Designing a minibinder against muconolactone Delta-isomerase

The target is muconolactone Delta-isomerase from Actinomycetes. The site is mostly helical, running from target Val17 to Ala37, with Met15 and Pro16 in a loop and Arg45 on a strand.

Target sequence: MDFLVEIAVALPAGMPVAERAALLERERQRGSELRAAGTLERIWRLPGRLANVGIWTTPDAEALHAALTSLPVWPHAEITVTVLARHPLEGALDGEDRAAG

The binder has 85 residues and meets the site with two helices.

Starting binder: NERKRLIRAAMEGLEEILEALGDKLMELRVKKNTLKNKAEAAKKKGSKKAEEYKKKTKKVQKKIDELKKPYNAVVAALAELEKMQ

Predicted starting complex, target first:
Amino acid sequence: MDFLVEIAVALPAGMPVAERAALLERERQRGSELRAAGTLERIWRLPGRLANVGIWTTPDAEALHAALTSLPVWPHAEITVTVLARHPLEGALDGEDRAAG
Amino acid sequence: NERKRLIRAAMEGLEEILEALGDKLMELRVKKNTLKNKAEAAKKKGSKKAEEYKKKTKKVQKKIDELKKPYNAVVAALAELEKMQ
Repeated sequence: MDFLVEIAVALPAGMPVAERAALLERERQRGSELRAAGTLERIWRLPGRLANVGIWTTPDAEALHAALTSLPVWPHAEITVTVLARHPLEGALDGEDRAAG
Repeated sequence: NERKRLIRAAMEGLEEILEALGDKLMELRVKKNTLKNKAEAAKKKGSKKAEEYKKKTKKVQKKIDELKKPYNAVVAALAELEKMQ
């Protein structure tokens, strides 16, 4: 199943720089694992914010929740999830129907 | 005051550099993790490519280790400037 996921992170204002840097480094490590596993199919930074939007692929909603809660920034994250269904035009791309369309 | 403004400006510049270094580290870590996954899959299949993937993983890890040095130096500089505020 595919999900459109927006994640916005609001770190505490008084968080020491070294603590923030360590948290974000753990976040990058976990994100890299999810990306390499194919769970994160695609991801974009949202300019001007500590935030991203991505396409997440998991077997079901429970697996998505487990993946999201595995993020080190989870306690500081506001997350929006939209369930996606396959569009017929994606089947067109697989058959190179983009050129026919 | 002027001293606080200059320290804040210096920290903002270093935070931009830290983000750029972190982004590069993340790109390298994705590459490393992908190669590790390929090495494990090749090992399970008994493919001789498992050793090739392991060699490539080590090369990427070396690049990560080299980049962590300036990353850690920037974190330390930010921490020192933070104490001055």

All structures and outcomes here are computational predictions, not measurements from any assay. Each round changes the parent sequence, meaning the best design so far, and is compared with it.

1. What does N33Y+A79V do? Binder Asn33, on the first helix, only brushes target Gln29, Ser32, Glu33 and Ala36, while Ala79, on the second, grazes target Val17. The pair is predicted to improve binding and becomes the parent sequence. Tyr33 lies against target Ser32 and Glu33, and Val79 against Ala18, although binder Glu82 leaves target Pro16. Larger side chains probably fill loose edges of the interface, but either change could be responsible.

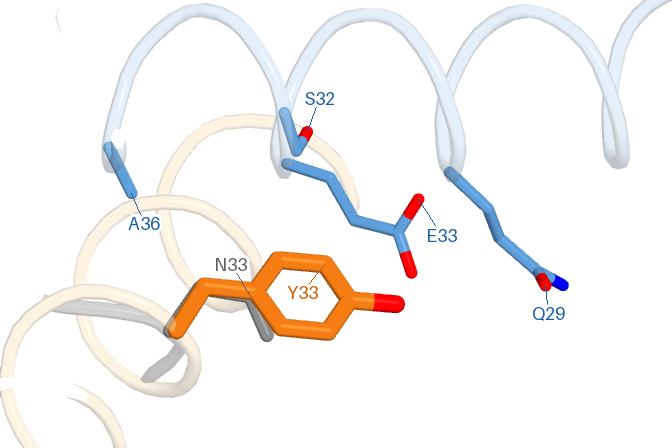
N33Y beside target Gln29, Ser32, Glu33 and Ala36, with the old side chain gray, the new one orange and target residues blue. The close-ups each come from a single predicted structure, whose polar contacts are dashed; a bond that most other predictions lack is treated as absent in the text.

2. How does D23L+N37D fare? On the first helix, binder Asp23 forms a salt bridge with target Arg45, and Asn37 skims target Ala36 and Ala37. The variant comes out far behind in the prediction. Leu23 only grazes target Arg28, Asp37 hardly reaches Ala36, and binder Glu19 also loses its bridge to Arg45. Leaving that arginine without its acidic partners is a plausible cost.

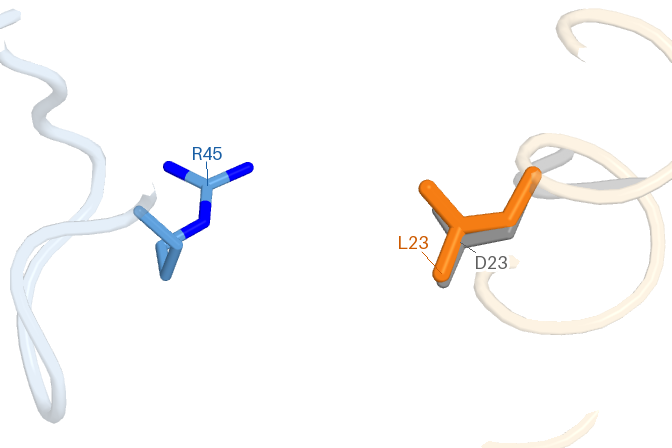
D23L with target Arg45.

3. What follows from M26E+Y71W? Binder Met26, on the first helix, rests on target Arg28 and has a backbone hydrogen bond with Ser32. Tyr71, on the second, rests on Arg28 too, and hydrogen-bonds to it and to the backbone of target Ala21. The result is expected to be a weaker binder. Binder Glu26 and Asp23 gain salt bridges to Arg28, but Trp71 settles on Ala21 and Glu25 without the tyrosine's bonds, and binder Val75 leaves Ala21. The missing hydroxyl and bulkier ring may outweigh the new charge pairs.

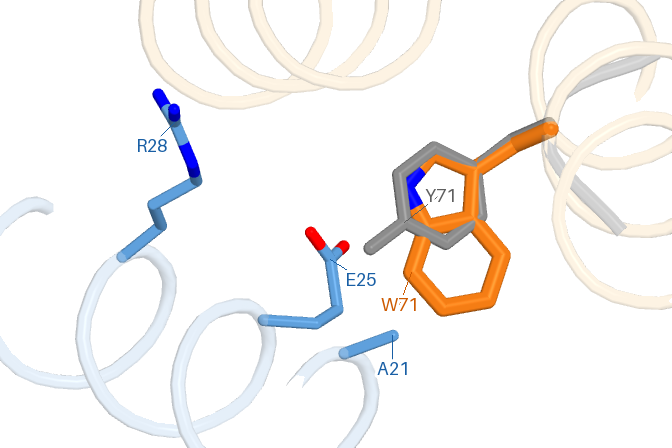
Y71W with target Ala21, Glu25 and Arg28.

4. Where does V30E+K68R lead? Binder Val30, on the first helix, sits against target Ser32 and Arg35, and Lys68, on the second, pairs with target Glu25. The changes are computed to be unfavorable. Glu30 keeps the packing and adds a salt bridge to Arg35, but Arg68 finds no stable partner, and binder Tyr71 loses its Ala21 bond and its packing on Arg28. Keeping a charge, it seems, need not keep the geometry.

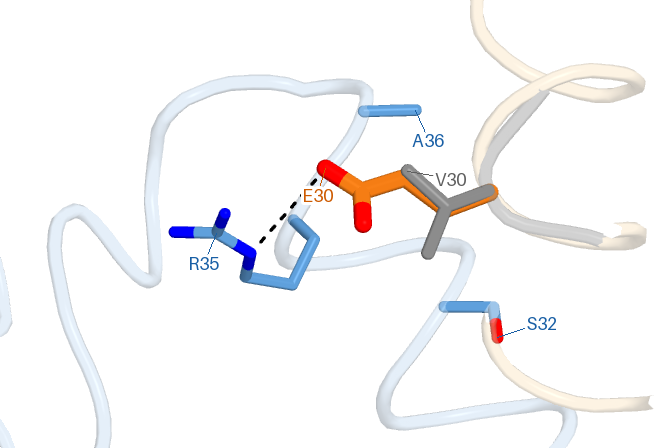
V30E with target Ser32, Arg35 and Ala36.

5. What about M26E+N37Y? Binder Met26 contacts target Arg28 and Ser32, and Asn37 lies just within reach of target Ala36 and Ala37. This combination is predicted to be highly damaging. Glu26 preserves the methionine's contacts and Tyr37 covers both alanines, yet binder Tyr71 again loses its Ala21 bond and Arg28 packing. Bulk at this end may unsettle the fit farther along.

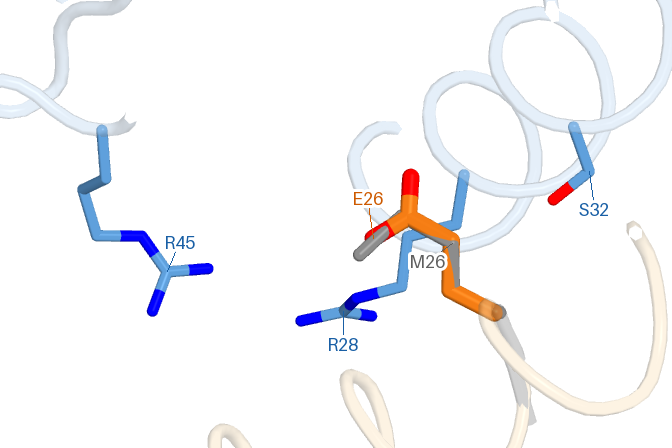
M26E with target Arg28, Ser32 and Arg45.

6. What happens with Y33P+E82A? Binder Tyr33 covers target Ser32 and Glu33, while Glu82, late in the second helix, touches target Val17 and hydrogen-bonds to its backbone. Binding is predicted to be severely impaired. No reliable bound arrangement emerges, so new contacts cannot be described. Proline tends to break helices, and alanine cannot supply the glutamate's bond, so both are suspect.

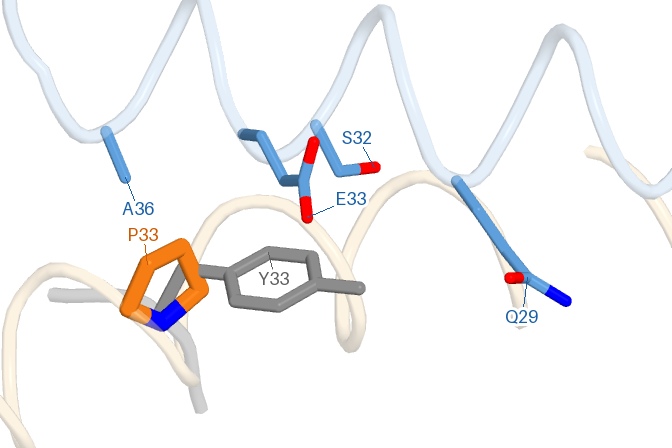
Y33P, laid onto the earlier design's pose, with target Gln29, Ser32, Glu33 and Ala36.

7. How does D23K+Y71K compare? Binder Asp23 pairs with target Arg45, and Tyr71 holds target Ala21 and Arg28. A much weaker binder is expected. Its placement on the target is too uncertain to read. Both lysines bring positive charge to positions that faced arginines, which makes repulsion a reasonable explanation.

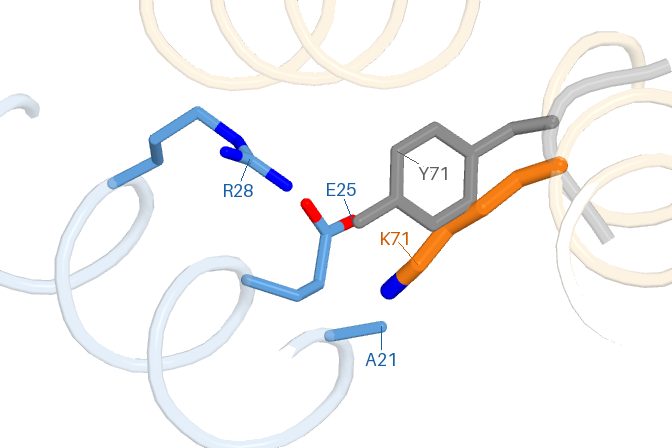
Y71K, laid onto the earlier design's pose, with target Ala21, Glu25 and Arg28.

8. What does M26E+R29Y bring? Binder Met26 contacts target Arg28 and Ser32. Arg29, a turn along the helix, pairs with target Glu25 and leans on Gln29, but lies near the like-charged Arg28. The variant comes out ahead in the prediction and becomes the parent sequence. Glu26 retains the old contacts. Tyr29 hydrogen-bonds to Glu25 and spreads across Glu25, Arg28 and Gln29, and binder Tyr33 now reaches Gln29 too. Broader packing and relief of repulsion probably help, though the tyrosine is not tested alone.

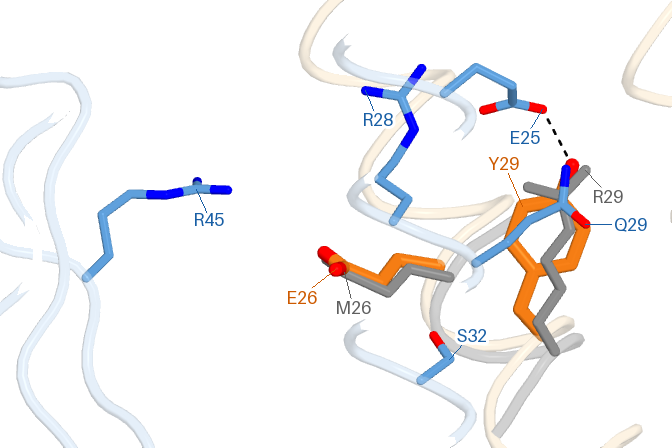
R29Y and M26E with target Glu25, Arg28, Gln29, Ser32 and Arg45.

9. What comes of G22E+K68H? Binder Gly22, on the first helix, scarcely meets target Arg28, and Lys68 pairs with target Glu25. The pair is computed to be strongly unfavorable. Glu22 packs and forms a salt bridge with Arg28, while His68 offers Glu25 only a hydrogen bond. Binder Glu15 loses its bridge to target Arg20, and Tyr71 slips off Arg28. Crowding around Arg28 or the weaker pairing with Glu25 could be the cause.

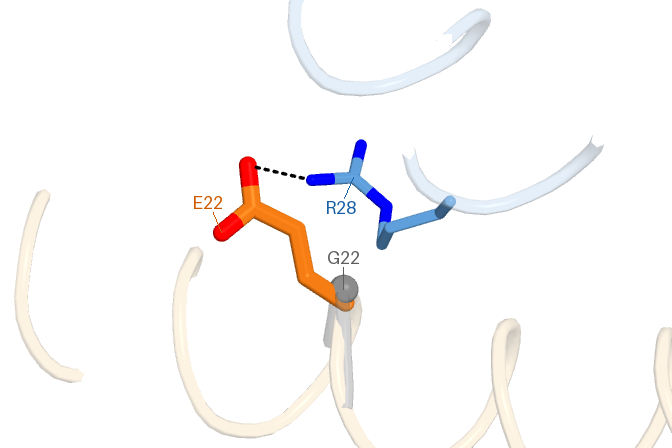
G22E with target Arg28.

10. And G22W+N37L? Binder Gly22 lightly touches target Arg28, as Asn37 does target Ala36 and Ala37. These changes are predicted to impair binding greatly. Trp22 presses on target Ala21, Leu24 and Arg28, and Leu37 on Ala36. Arg28 gains salt bridges from binder Glu19 and Glu26 but loses its contacts with Tyr29 and Tyr71. The large ring appears to displace the arginine from its tyrosine partners.

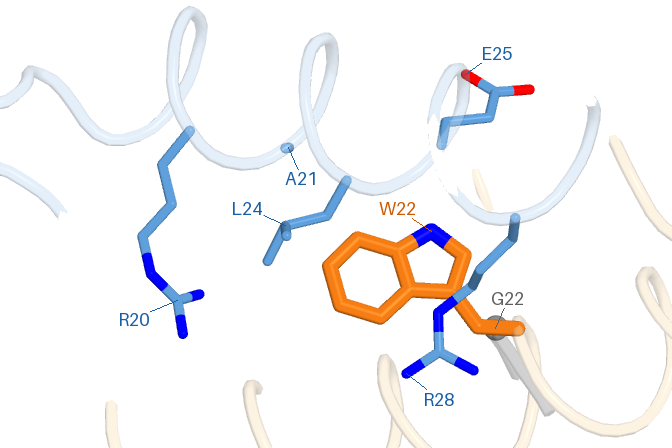
G22W with target Arg20, Ala21, Leu24, Glu25 and Arg28.

11. What is the effect of E15P+D23E? On the first helix, binder Glu15 pairs with target Arg20, and Asp23 with target Arg45. The design falls behind in the prediction. Glu23 keeps the Arg45 bridge, but Pro15 makes no lasting contact, and binder Tyr71 stops packing on Arg28. A proline within the helix is the likelier burden, though the longer acid may contribute.

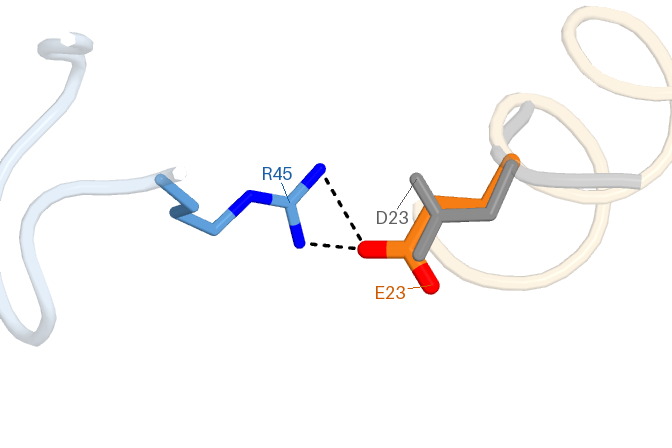
D23E with target Arg45.

12. How does Y33D+L78F turn out? Binder Tyr33 spans target Gln29, Ser32 and Glu33, and Leu78, on the second helix, rests on target Val17. The variant is expected to be a weaker binder. Asp33 hydrogen-bonds to Ser32 and the Glu33 backbone but covers less surface, while Phe78 stays on Val17. Binder Glu26 and Tyr71 lose their backbone bonds with Ser32 and Ala21. An acid beside Glu33, or extra bulk at Val17, may strain the fit.

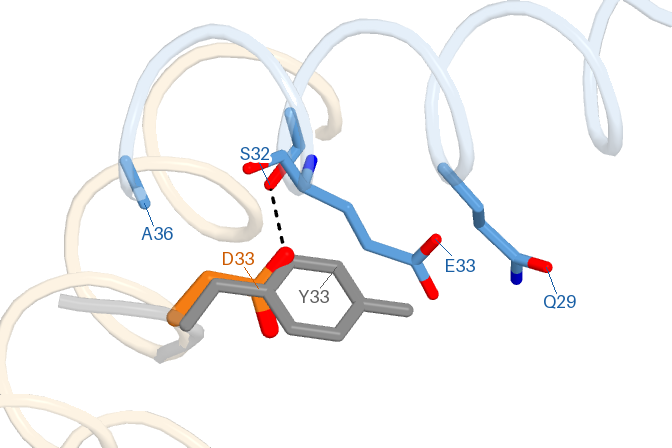
Y33D with target Gln29, Ser32, Glu33 and Ala36.

13. What if E26M+Y33N restores the starting residues at these positions? Binder Glu26 contacts target Arg28 and Ser32, and Tyr33 lies over target Gln29, Ser32 and Glu33. The reversal is predicted to be tolerated, with about no change, and the parent sequence stays. Met26 rests on target Arg28 and Gly31, Asn33 makes only glancing contact, and the bonds from binder Glu15 to Arg20 and Tyr71 to Ala21 disappear. Unless the two changes offset each other, this suggests that the retained Tyr29 and Val79 account for much of the earlier gains.

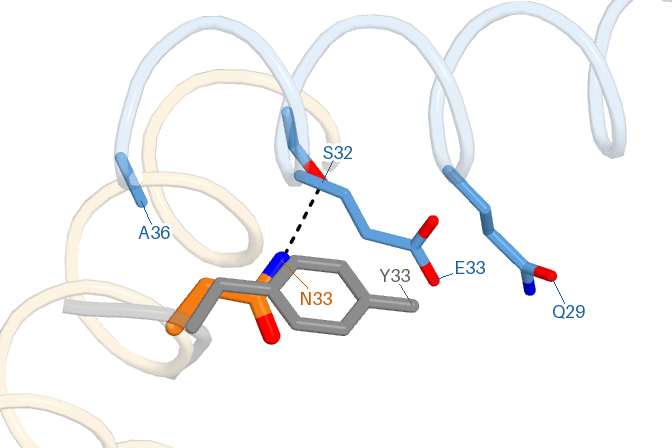
Y33N with target Gln29, Ser32, Glu33 and Ala36.

14. What does V79F+E82F do? Binder Val79 sits on target Ala18, and Glu82 touches target Val17 and bonds to its backbone. The prediction puts this variant far behind. Phe79 merely grazes Val17, Phe82 has no settled contact, and binder Tyr71 loses its packing on Arg28. The rings seem to fit this end poorly, and neither can replace the hydrogen bond.

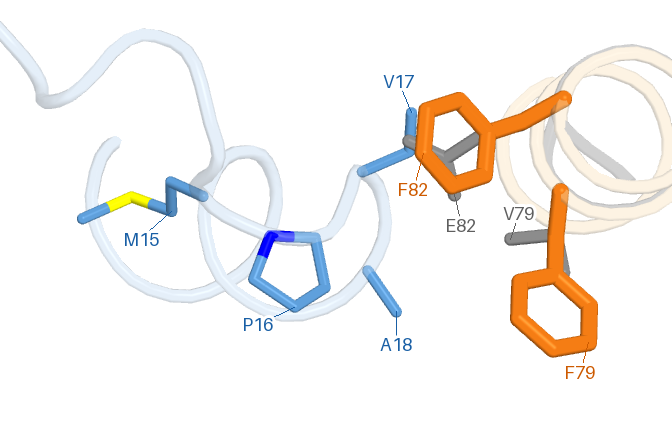
E82F and V79F with target Met15, Pro16, Val17 and Ala18.

15. Where does E15K+L78R leave the design? Binder Glu15 pairs with target Arg20, and Leu78 lies against target Val17. The changes are predicted to be very damaging. The binder shifts position, with Lys15 lacking a steady partner and Arg78 just reaching target Glu33. The links from binder Glu19 to Arg45 and Tyr71 to Ala21 also go. Positive charge probably suits neither Arg20 nor the nonpolar Val17.

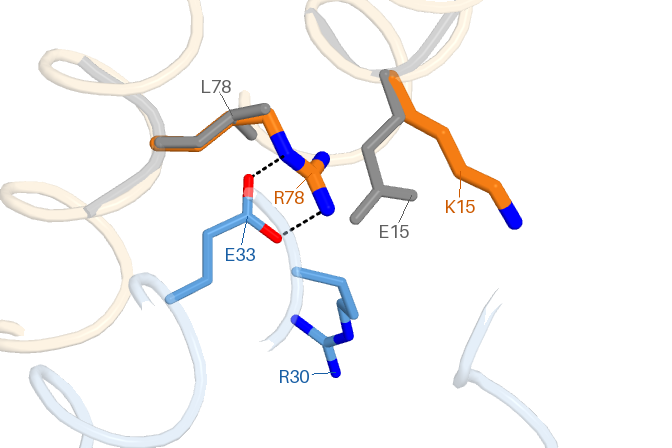
L78R and E15K, with the old binder laid onto the new pose, and target Arg30 and Glu33.

16. How does G22F+E82Q fare? Binder Gly22 is barely in contact with target Arg28, and Glu82 holds target Val17 by packing and a backbone bond. The outcome is computed to be very unfavorable. Phe22 presses on target Leu24, Glu25 and Arg28, and Gln82 keeps the packing without the bond. Arg28 forms salt bridges with binder Glu19, Asp23 and Glu26 but loses packing from Glu26 and Tyr29, and the Arg20 bridge breaks. As in rounds 9 and 10, a side chain at position 22 seems to disturb Arg28's surroundings.

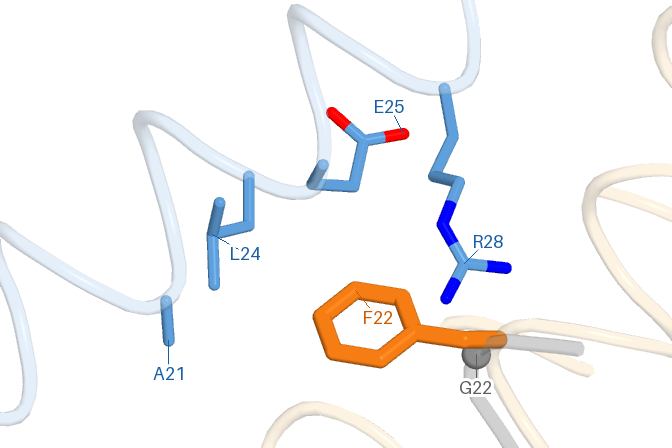
G22F with target Ala21, Leu24, Glu25 and Arg28.

17. What results from E19D+Y33F? Binder Glu19, on the first helix, pairs with target Arg45, and Tyr33 covers target Gln29, Ser32 and Glu33. Predicted binding is essentially level, and the parent sequence is kept. Phe33 makes the same contacts, suggesting that the hydroxyl is dispensable. The shorter Asp19 loses Arg45, and binder Glu15 loses Arg20, so these bridges may be less important.

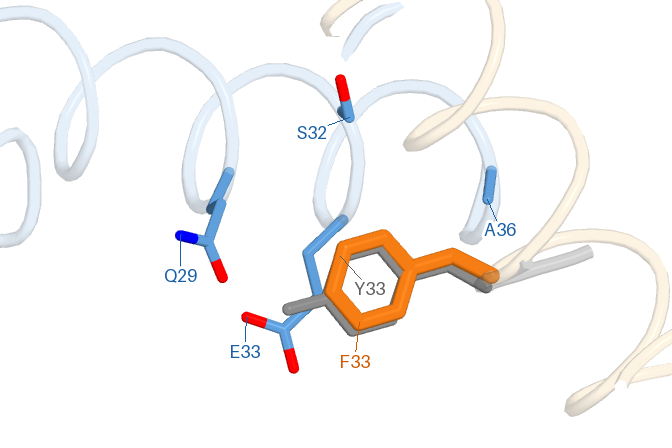
Y33F with target Gln29, Ser32, Glu33 and Ala36.

18. What happens with E15Y+Y29R? Binder Glu15 pairs with target Arg20, while Tyr29 bonds to target Glu25 and lies across Glu25, Arg28 and Gln29. The variant is expected to be a far weaker binder. Tyr15 only brushes target Val17. Arg29 forms a salt bridge with Glu25 but lacks the ring's packing, binder Lys68 loses its own bridge there, and Tyr71 loses its Ala21 bond. Arg29 may compete with Lys68, although the change at position 15 could share the cost.

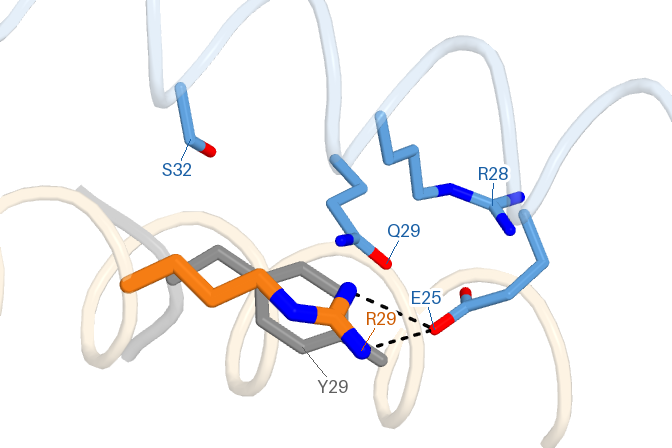
Y29R with target Glu25, Arg28, Gln29 and Ser32.

The best design overall comes from round 8 and carries M26E+R29Y+N33Y+A79V. It comes out far ahead of the starting binder in the prediction, with a confidently modelled interface.

Final binder: NERKRLIRAAMEGLEEILEALGDKLEELYVKKYTLKNKAEAAKKKGSKKAEEYKKKTKKVQKKIDELKKPYNAVVAALVELEKMQ

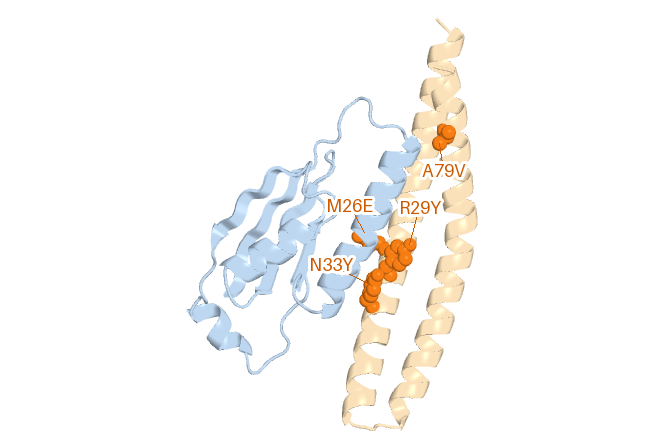
The final complex, with the target pale blue, the binder pale orange and side chains that differ from the start as orange spheres.

Because changes come in pairs, preferences at single positions remain inferences. At the center, the predictions favor tyrosines at binder positions 29 and 71, which pack on target Arg28 and hydrogen-bond to Glu25, Arg28 and the Ala21 backbone. They also favor Lys68 opposite target Glu25 and an acid at position 23 opposite Arg45. The bridges from binder Glu15 and Glu19 look more expendable.

Toward the edges, the predictions favor moderate nonpolar side chains: binder Val75, Leu78 and Val79 against target Ala21, Val17 and Ala18, and Val30 against Ser32 and Arg35. Binder Glu82 supplies the bond to the Val17 backbone. Position 26 appears to accept glutamate or methionine, and position 33 an aromatic ring or asparagine.

The predictions argue against replacing binder Gly22 or Asn37, putting proline in the first helix, crowding positions 79 and 82 with rings, or aiming positive charge at the target's arginines. Extra salt bridges do not appear to compensate for disturbing the tyrosines around target Arg28.